Side-chain swaps in a minibinder against a RelE/ParE family toxin

A lone phenylalanine, set in a loop rich in glycine and charged residues, is the only aromatic side chain at the site examined here. Beside that loop lie strand isoleucines and a helix lined with lysine and arginine. The target was a type II toxin-antitoxin system RelE/ParE family toxin from Oenococcus oeni, or possibly one domain of it. Every structure was predicted, and every effect on binding was judged by computation rather than measured.

Target: MLNFIFPASFNKKWRSLDLNDSDKEDLKYLIANYVKNVPLNDKGQKFPGDVIRKTAGAIKYRYAPSNTNQGKSGSYRIIYFIYSEDGQNVYFLDIYPKNVKENLTDEEENKIKVFIKKFKKELRKRRK

Starting binder: MTELEKIFEKSKEAYEAYEKGKGSPELVKKIFFKIQDALQGDLPDDLEEKLYDLFQKYKKIVSQ

Backbone model:
Amino acid sequence: MLNFIFPASFNKKWRSLDLNDSDKEDLKYLIANYVKNVPLNDKGQKFPGDVIRKTAGAIKYRYAPSNTNQGKSGSYRIIYFIYSEDGQNVYFLDIYPKNVKENLTDEEENKIKVFIKKFKKELRKRRK
Amino acid sequence: MTELEKIFEKSKEAYEAYEKGKGSPELVKKIFFKIQDALQGDLPDDLEEKLYDLFQKYKKIVSQ
């Protein structure tokens, strides 16, 4: 079972880029479809995107909306991570247009690491 | 040795064997999936770095 978690901070950024609920369904579909093609999509990965070093498991995903809206066609970067708790959970951390930044700064990566480490520690305390 | 450390050591040995022509693509893909699962867990920082480096090596093989 694949679950998608959109925290309030992510939703704020999503709306600021003029992305709506239909675009969230598009994003969920694209990720779910990638996962369903296990064992082998053309990249051999369980989840789409590239793991970011020293972030405790964050993934940078290149999101290109499937729906073409006039003036809204773009390419975005989404930062998310996966955790297991009653299935696989996709937790969205950040979104930005590709032209805003190429890579996260060391400070941004460290903040992500701190958040994910704390999150995973809280999961371990809950016991499976 | 912890279970996660065992995963790293076995994956490293399998990668080295594959470079010598002694592996199978099917085994490499299976191990690549296991490394991905391990990277999603709660890891000590030094083990995370080791597994990440090994993940990148496997990714190059699988994506060719």
């Amino acid at each position: 079972m694949l679950n998608f978690i959109f925290p309030a901070s992510f939703n704020k950024k999503w709306r600021s880029l003029d992305l709506n609920d239909s675009d969230k369904e598009d994003l969920k579909y694209l990720i779910a479809n990638y996962v369903k093609n296990v064992p082998l999509n053309d990249k051999g990965q369980k989840f789409p995107g590239d793991v970011i070093r020293k972030t405790a498991g964050a993934i940078k995903y290149r999101y290109a909306p499937s729906n073409t809206n006039q003036g809204k066609s773009g390419s975005y970067r989404i930062i998310y991570f996966i955790y297991s708790e009653d299935g696989q959970n996709v937790y969205f951390l950040d979104i930005y247009p590709k032209n805003v930044k190429e890579n996260l700064t060391d400070e941004e990566e460290n903040k992500i690491k701190v958040f994910i480490k704390k999150f995973k520690k809280e999961l371990r305390k809950r016991r499976k | 040795m912890t279970e996660l450390e065992k995963i790293f050591e076995k994956s490293k040995e399998a990668y080295e064997a594959y470079e010598k022509g002694k592996g199978s693509p099917e085994l490499v893909k299976k191990i690549f999936f296991k490394i991905q699962d391990a990277l999603q867990g709660d890891l000590p920082d030094d083990l995370e770095e080791k597994l990440y480096d090994l993940f990148q090596k496997y990714k190059k093989i699988v994506s060719q």

The 64-residue binder presented its second and third helices, and the loop between them, to the target. Each mutant was made from and compared with the reference, the best design up to that point.

1. The swap Q36F, in the binder's second helix, was expected to enhance affinity greatly. Gln36 had packed against the target's Gln45 and Lys46 and hydrogen-bonded to the Lys46 backbone. Phenylalanine gave up that bond but kept the packing and reached the target's Phe47, Val51, Ile59 and Ile82. Elsewhere, the binder's Gln40 left target Ile82, and its Gly41 and Lys59 lost hydrogen bonds to target Lys120 and Gln45, respectively. Burying a ring among nonpolar side chains probably outweighed these losses. This mutant became the reference.

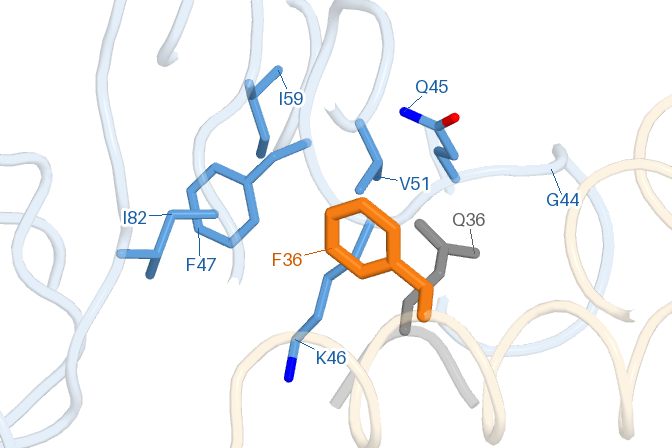
Q36F beside target Gln45, Lys46, Phe47, Val51, Ile59 and Ile82, with the old side chain gray, the new one orange and target residues blue. Each close-up shows one of several predicted models, with close polar atoms joined by dashes; some don't hold up in repeat predictions, and the text doesn't count them.

2. A mutant combining D42E, E48L and D53P ranked far lower. No reliable pose was predicted. In the reference, the binder's Asp42 formed salt bridges with target Lys117 and Arg124, Glu48 hydrogen-bonded to the backbone of target Ala56, and Asp53 paired with target Arg53. Leucine cannot make that side-chain bond, and proline both removes a charge and tends to break helices, but the effects could not be separated.

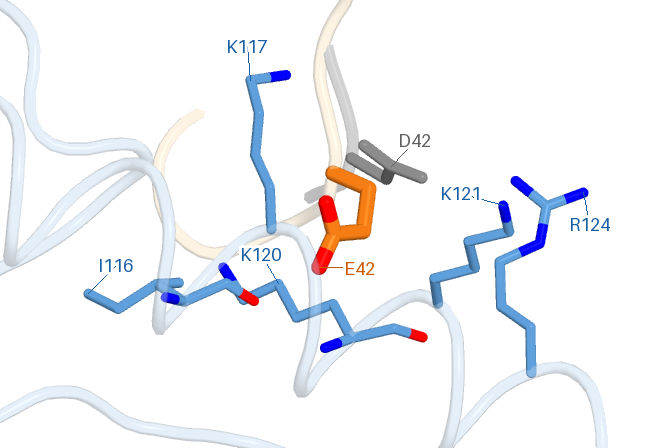
D42E laid onto the reference pose, near target Lys117, Lys120 and Arg124.

3. Together, K29F, F36Y, D42E and E49Y were computed to be highly unfavorable. The complex could not be modelled with confidence. The binder's Lys29 had rested against target Asp42, and its Glu49 had paired with target Arg53, so aromatic replacements removed complementary charges. Tyr36 may also have pushed a hydroxyl into the nonpolar patch, though no swap was tested alone.

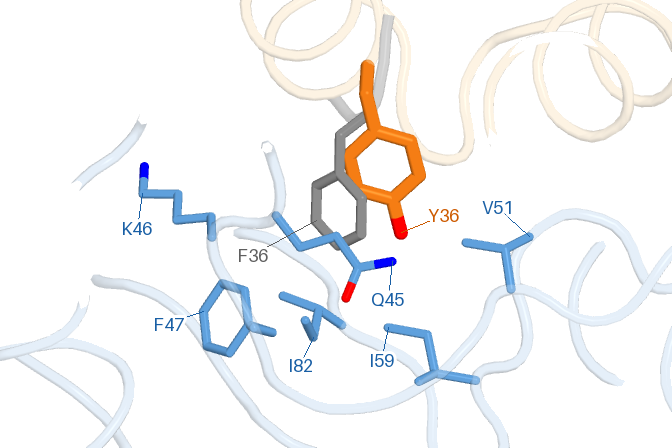
F36Y with target Phe47, Val51, Ile59 and Ile82.

4. With L39F, L43K and E49Y, the modelled interface deteriorated. The binder adopted a different pose. Leu39 had only grazed target Val51, Ala56 and Gly57, whereas Phe39 packed against target Arg62 and Ala64. The binder's Lys43 lacked the backbone hydrogen bond that Leu43 had made to target Lys117 and lay near the like charge of Arg62. Tyr49 found no steady partner. Repulsion and the lost salt bridge to target Arg53 may both have contributed.

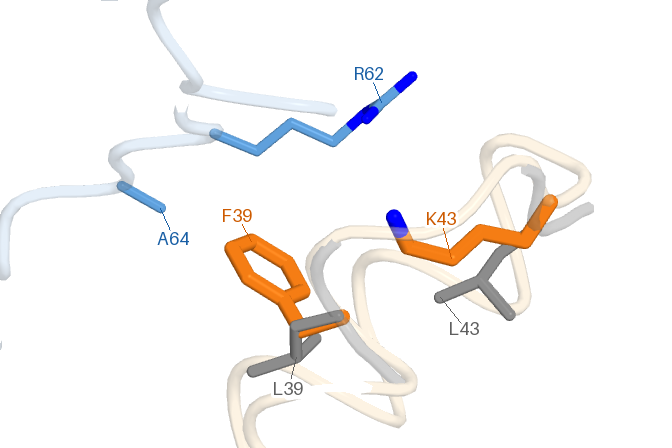
L39F and L43K near target Arg62 and Ala64, with the old binder laid onto the new pose.

5. The mutant carrying K29R, F33W and G41H was expected to be a much weaker binder. Its placement on the target was uncertain. The binder's Lys29 had touched target Asp42, Phe33 had packed against target Leu40 and Lys46, and Gly41 had skimmed target Lys120. Every replacement was bulkier, so crowding was plausible, as was strain from replacing a loop glycine.

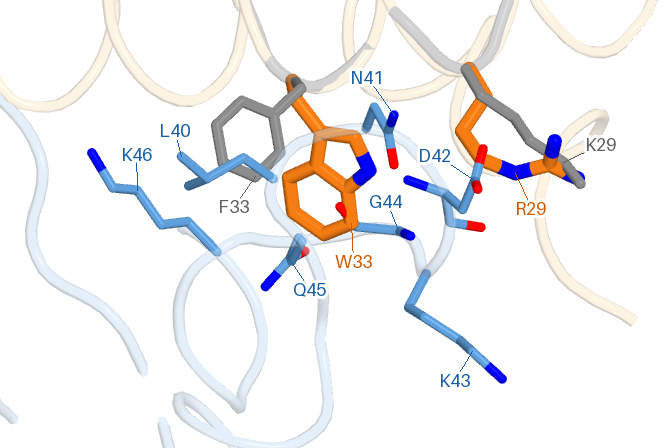
F33W and K29R laid onto the reference pose, along the target loop from Leu40 to Lys46.

6. Introducing L39E, E48D and Y52L was expected to reduce affinity sharply. No convincing complex emerged. Glu39 put a charge where leucine had bordered target Val51, and Asp48 may have been too short to reach the backbone of target Ala56. Leu52 removed a ring that had lain against target Val51 and Arg53. Any of these could have been responsible.

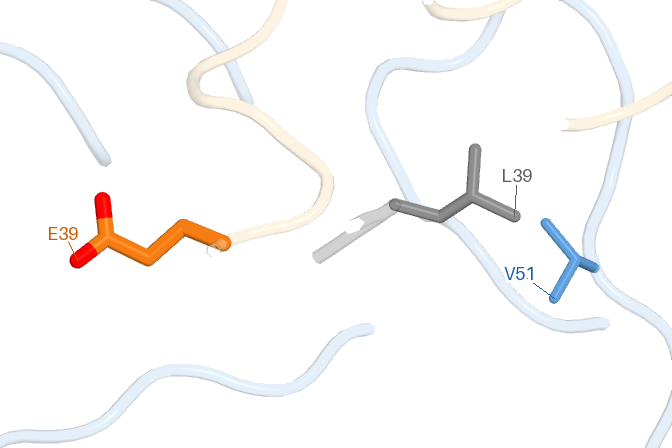
L39E laid onto the reference pose, next to target Val51.

7. On its own, F36L ranked far below the reference. The binder no longer had a dependable pose. Leucine is hydrophobic, but it probably could not span the surface that Phe36 covered, from target Gln45 and Phe47 to Ile59 and Ile82. Nor could it offer the hydrogen bond of the original glutamine. Size and shape seemed to matter along with hydrophobicity.

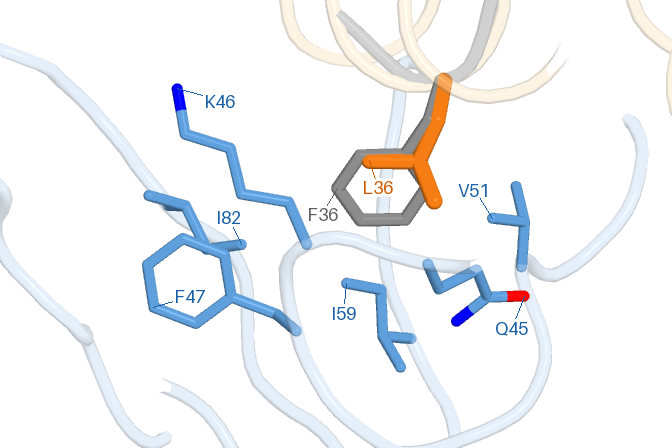
F36L laid onto the reference pose, among target Phe47, Val51, Ile59 and Ile82.

8. The single swap L39A was computed to be strongly unfavorable. It left the binding mode unresolved. The binder's Leu39 had made only marginal contact with target Val51, Ala56 and Gly57, too little to explain the result. It may instead have supported the binder's own helix packing or sheltered the neighboring Phe36.

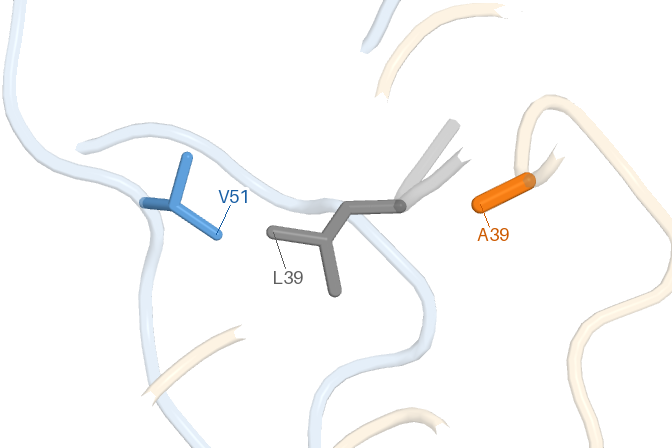
L39A laid onto the reference pose, beside target Val51.

9. When S11Y, F32L and L51F were combined, the modelled interface improved. Binder positions 11 and 51 had no steady target contact before or after. Leu32 still packed against target Gly44 but lacked the contact Phe32 had with Gln45, while the binder's Lys59 regained its hydrogen bond to that glutamine. A subtle repacking of the binder may have helped, though no single swap could be credited. All three were carried into the new reference.

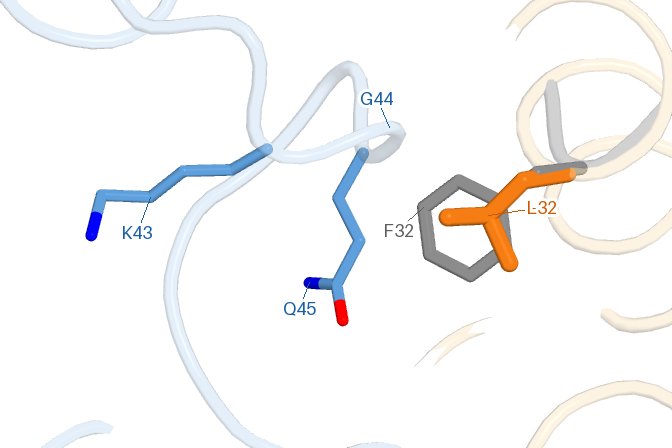
F32L beside target Lys43, Gly44 and Gln45.

10. The swaps D45M, E48D, Y52K and F55W, all in the third helix, gave a mutant that ranked far lower. It could not be placed reliably. Methionine removed the charge with which the binder's Asp45 had engaged target Lys113 and Lys117. Asp48 shortened a side chain bonded to the backbone of target Thr55 and Ala56. Lys52 might have repelled target Arg53, and Trp55 might have crowded target Gln45 and Val51, where Phe55 had packed.

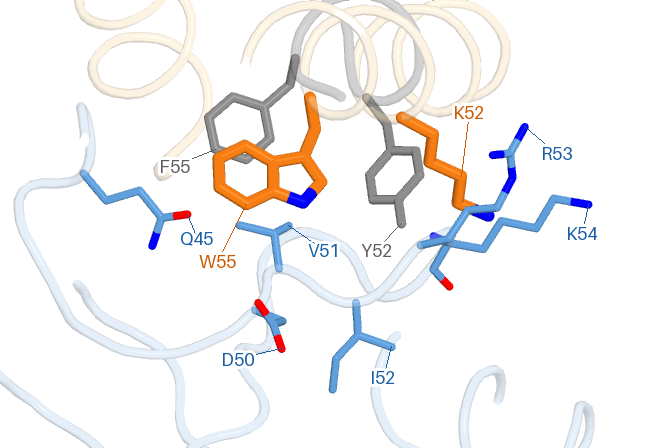
F55W and Y52K laid onto the reference pose, with target Gln45, Val51 and Arg53.

11. A mutant with D37R, D42R and F55W was expected to be a far weaker binder. The prediction settled on no trustworthy arrangement. The binder's Asp37 had paired with target Lys46, and its Asp42 with target Lys117 and Arg124. Reversing both charges probably turned attraction into repulsion, although the larger ring at position 55 could also have played a part.

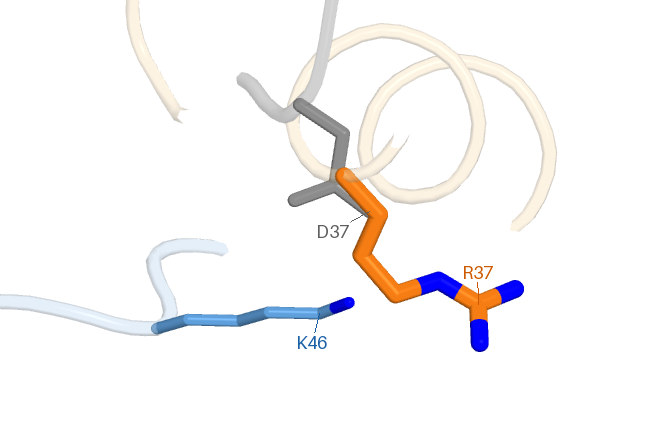
D37R laid onto the reference pose, opposite target Lys46.

12. K29S, L43F and V62I together were expected to reduce affinity substantially. The pose became uncertain. Serine could not replace the salt bridge between the binder's Lys29 and target Asp42. The binder's Leu43 had bonded to target Lys117 through its backbone, and Val62 had only brushed target Asp42 and Lys43, so their contacts said little about the other swaps.

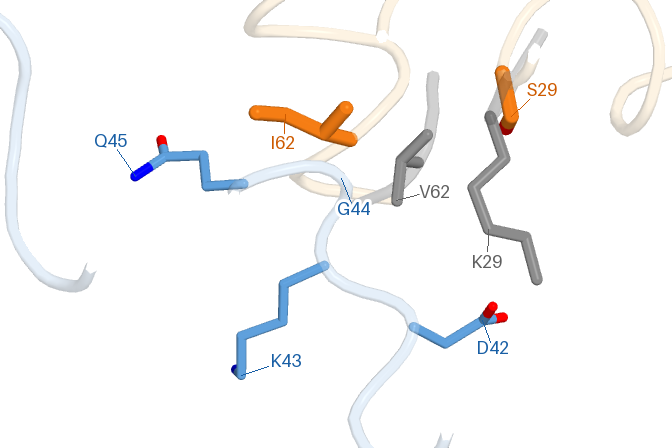
K29S and V62I laid onto the reference pose, near target Asp42, Lys43, Gly44 and Gln45.

13. With Q40F, D45M and D53F, the modelled interface deteriorated severely. No credible pose remained. The binder's Gln40 had bonded to target Lys120 through its backbone, which a bulky ring might have displaced. The other swaps removed acids paired with target Lys113, Lys117 and Arg53, suggesting that nonpolar groups were poor substitutes beside these basic residues.

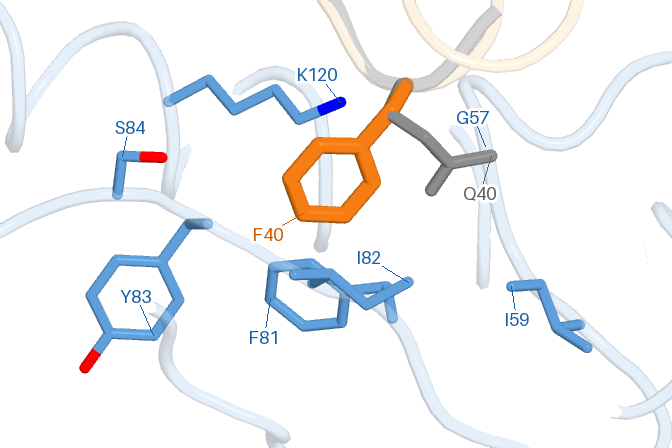
Q40F laid onto the reference pose, near target Gly57, Ile59, Ile82 and Lys120.

14. The combination of L32W, Q40L and E49W was computed to be very unfavorable. It yielded no well-defined complex. Tryptophan may have been too large where the binder's Leu32 met target Gly44, and Leu40 made a polar interface position nonpolar. Trp49 removed an acid that had packed against target Lys54 and paired with Arg53. Their individual shares remained unknown.

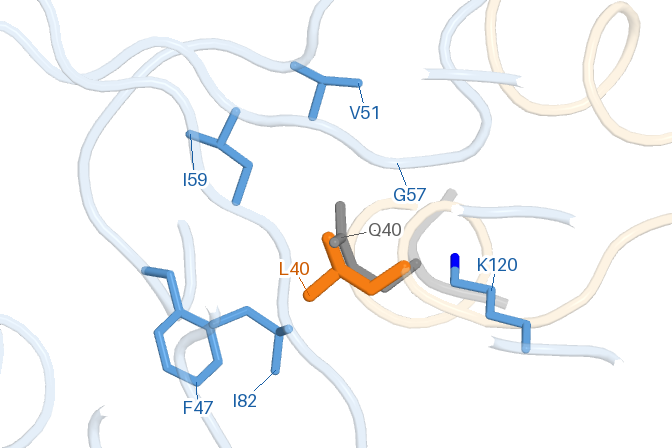
Q40L with target Phe47, Val51, Gly57, Ile59, Ile82 and Lys120.

15. P44T, in the binder's connecting loop, ranked far lower. Pro44 had no steady target contact, and Thr44 merely grazed target Lys117. The nearby Asp42 of the binder, however, lost its salt bridge to that lysine. Removing the rigid proline may have shifted the loop in this sequence background.

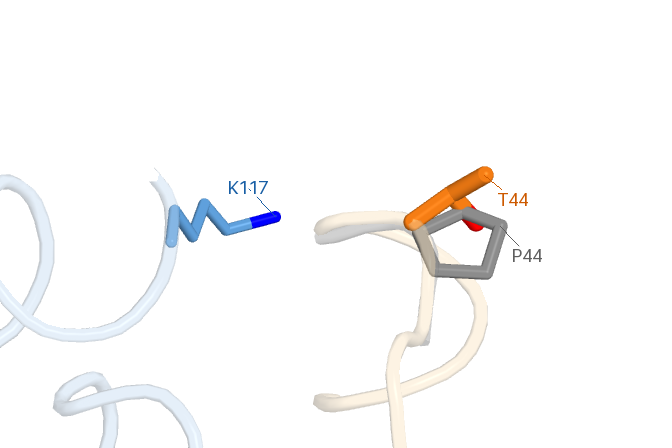
P44T near target Lys117.

16. The swap S24T left the ranking essentially unchanged. Neither serine nor threonine made steady target contact from this binder loop, consistent with a conservative change away from the interface. The reference was retained.

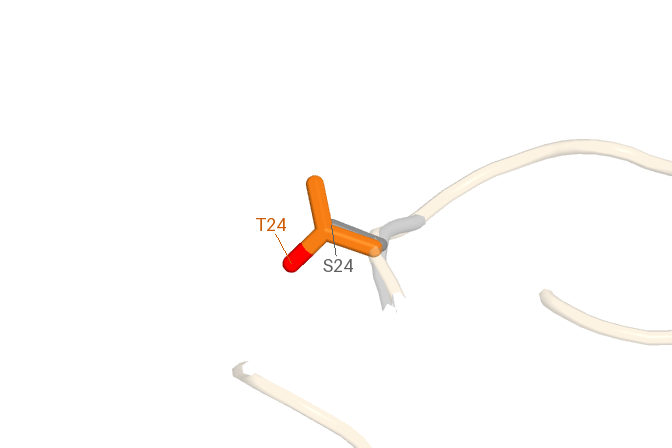
S24T, with no target residue close enough to be drawn.

17. Combining E13K, P44T, F55Y and Q56M was expected to enhance affinity. Phe55 had only packed against target Gln45 and Val51, whereas Tyr55 kept the Val51 packing and hydrogen-bonded to Gln45 and the Val51 backbone. The other swapped positions had no steady target contact. Elsewhere, the binder's Phe33 and Lys59 gained hydrogen bonds to the backbones of target Gly44 and Gly49, respectively, and Leu39 settled against Val51. Its Asp37 and Glu49 lost packing against target Lys46 and Arg53. The new hydroxyl was a plausible contributor but was never isolated, and the contacts did not explain why P44T was tolerated here. All four swaps were kept.

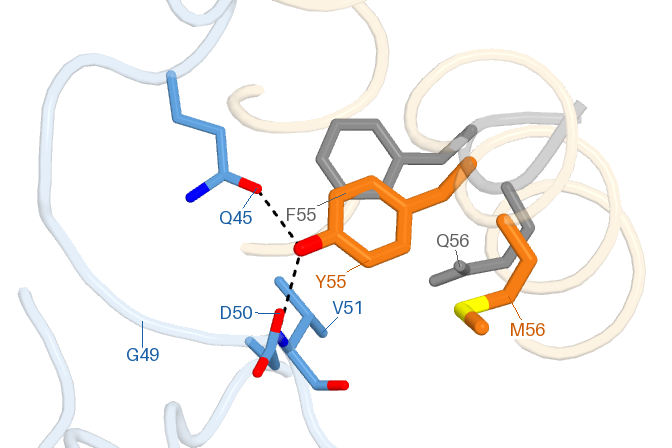
F55Y and Q56M with target Gln45, Gly49, Asp50 and Val51.

Mutant 17 was the best design overall. It ranked far above the start and had a confidently predicted interface, carrying S11Y, E13K, F32L, Q36F, P44T, L51F, F55Y and Q56M.

Final binder: MTELEKIFEKYKKAYEAYEKGKGSPELVKKILFKIFDALQGDLTDDLEEKFYDLYMKYKKIVSQ

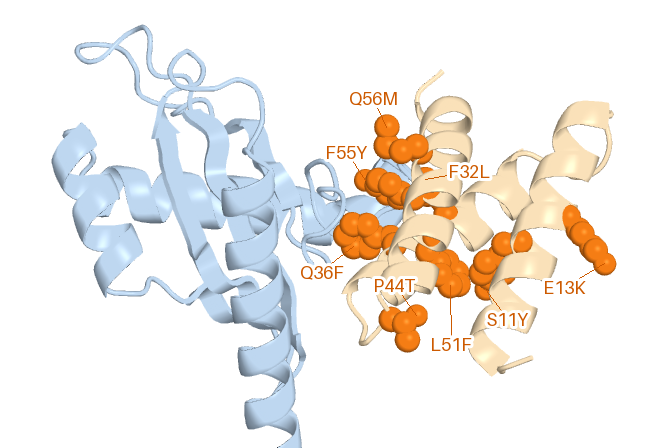
The whole final complex, with the target pale blue, the binder pale orange and side chains that differ from the start as orange spheres.

For this target, the predictions favored a nonpolar center surrounded by matching charges. The clearest preferences were phenylalanine at binder position 36, against target Phe47, Val51 and Ile59, and leucine rather than alanine at 39. Binder Leu32, Phe33 and Tyr52 extended the packing, while Tyr55 added hydrogen bonds to the target loop. Around them, the best model placed acids at binder positions 42, 45, 49 and 53 opposite target Arg124, Lys113, Lys54 and Arg53, with Glu48 reaching the target backbone. Lysines at binder positions 29 and 59 met target Asp42 and Asp50.

The predictions argued against shrinking positions 36 or 39 and against replacing Pro44 in isolation. Less firmly, because these swaps came only in combinations, they disfavored removing or reversing the interface acids and placing tryptophan at 32, 33 or 55.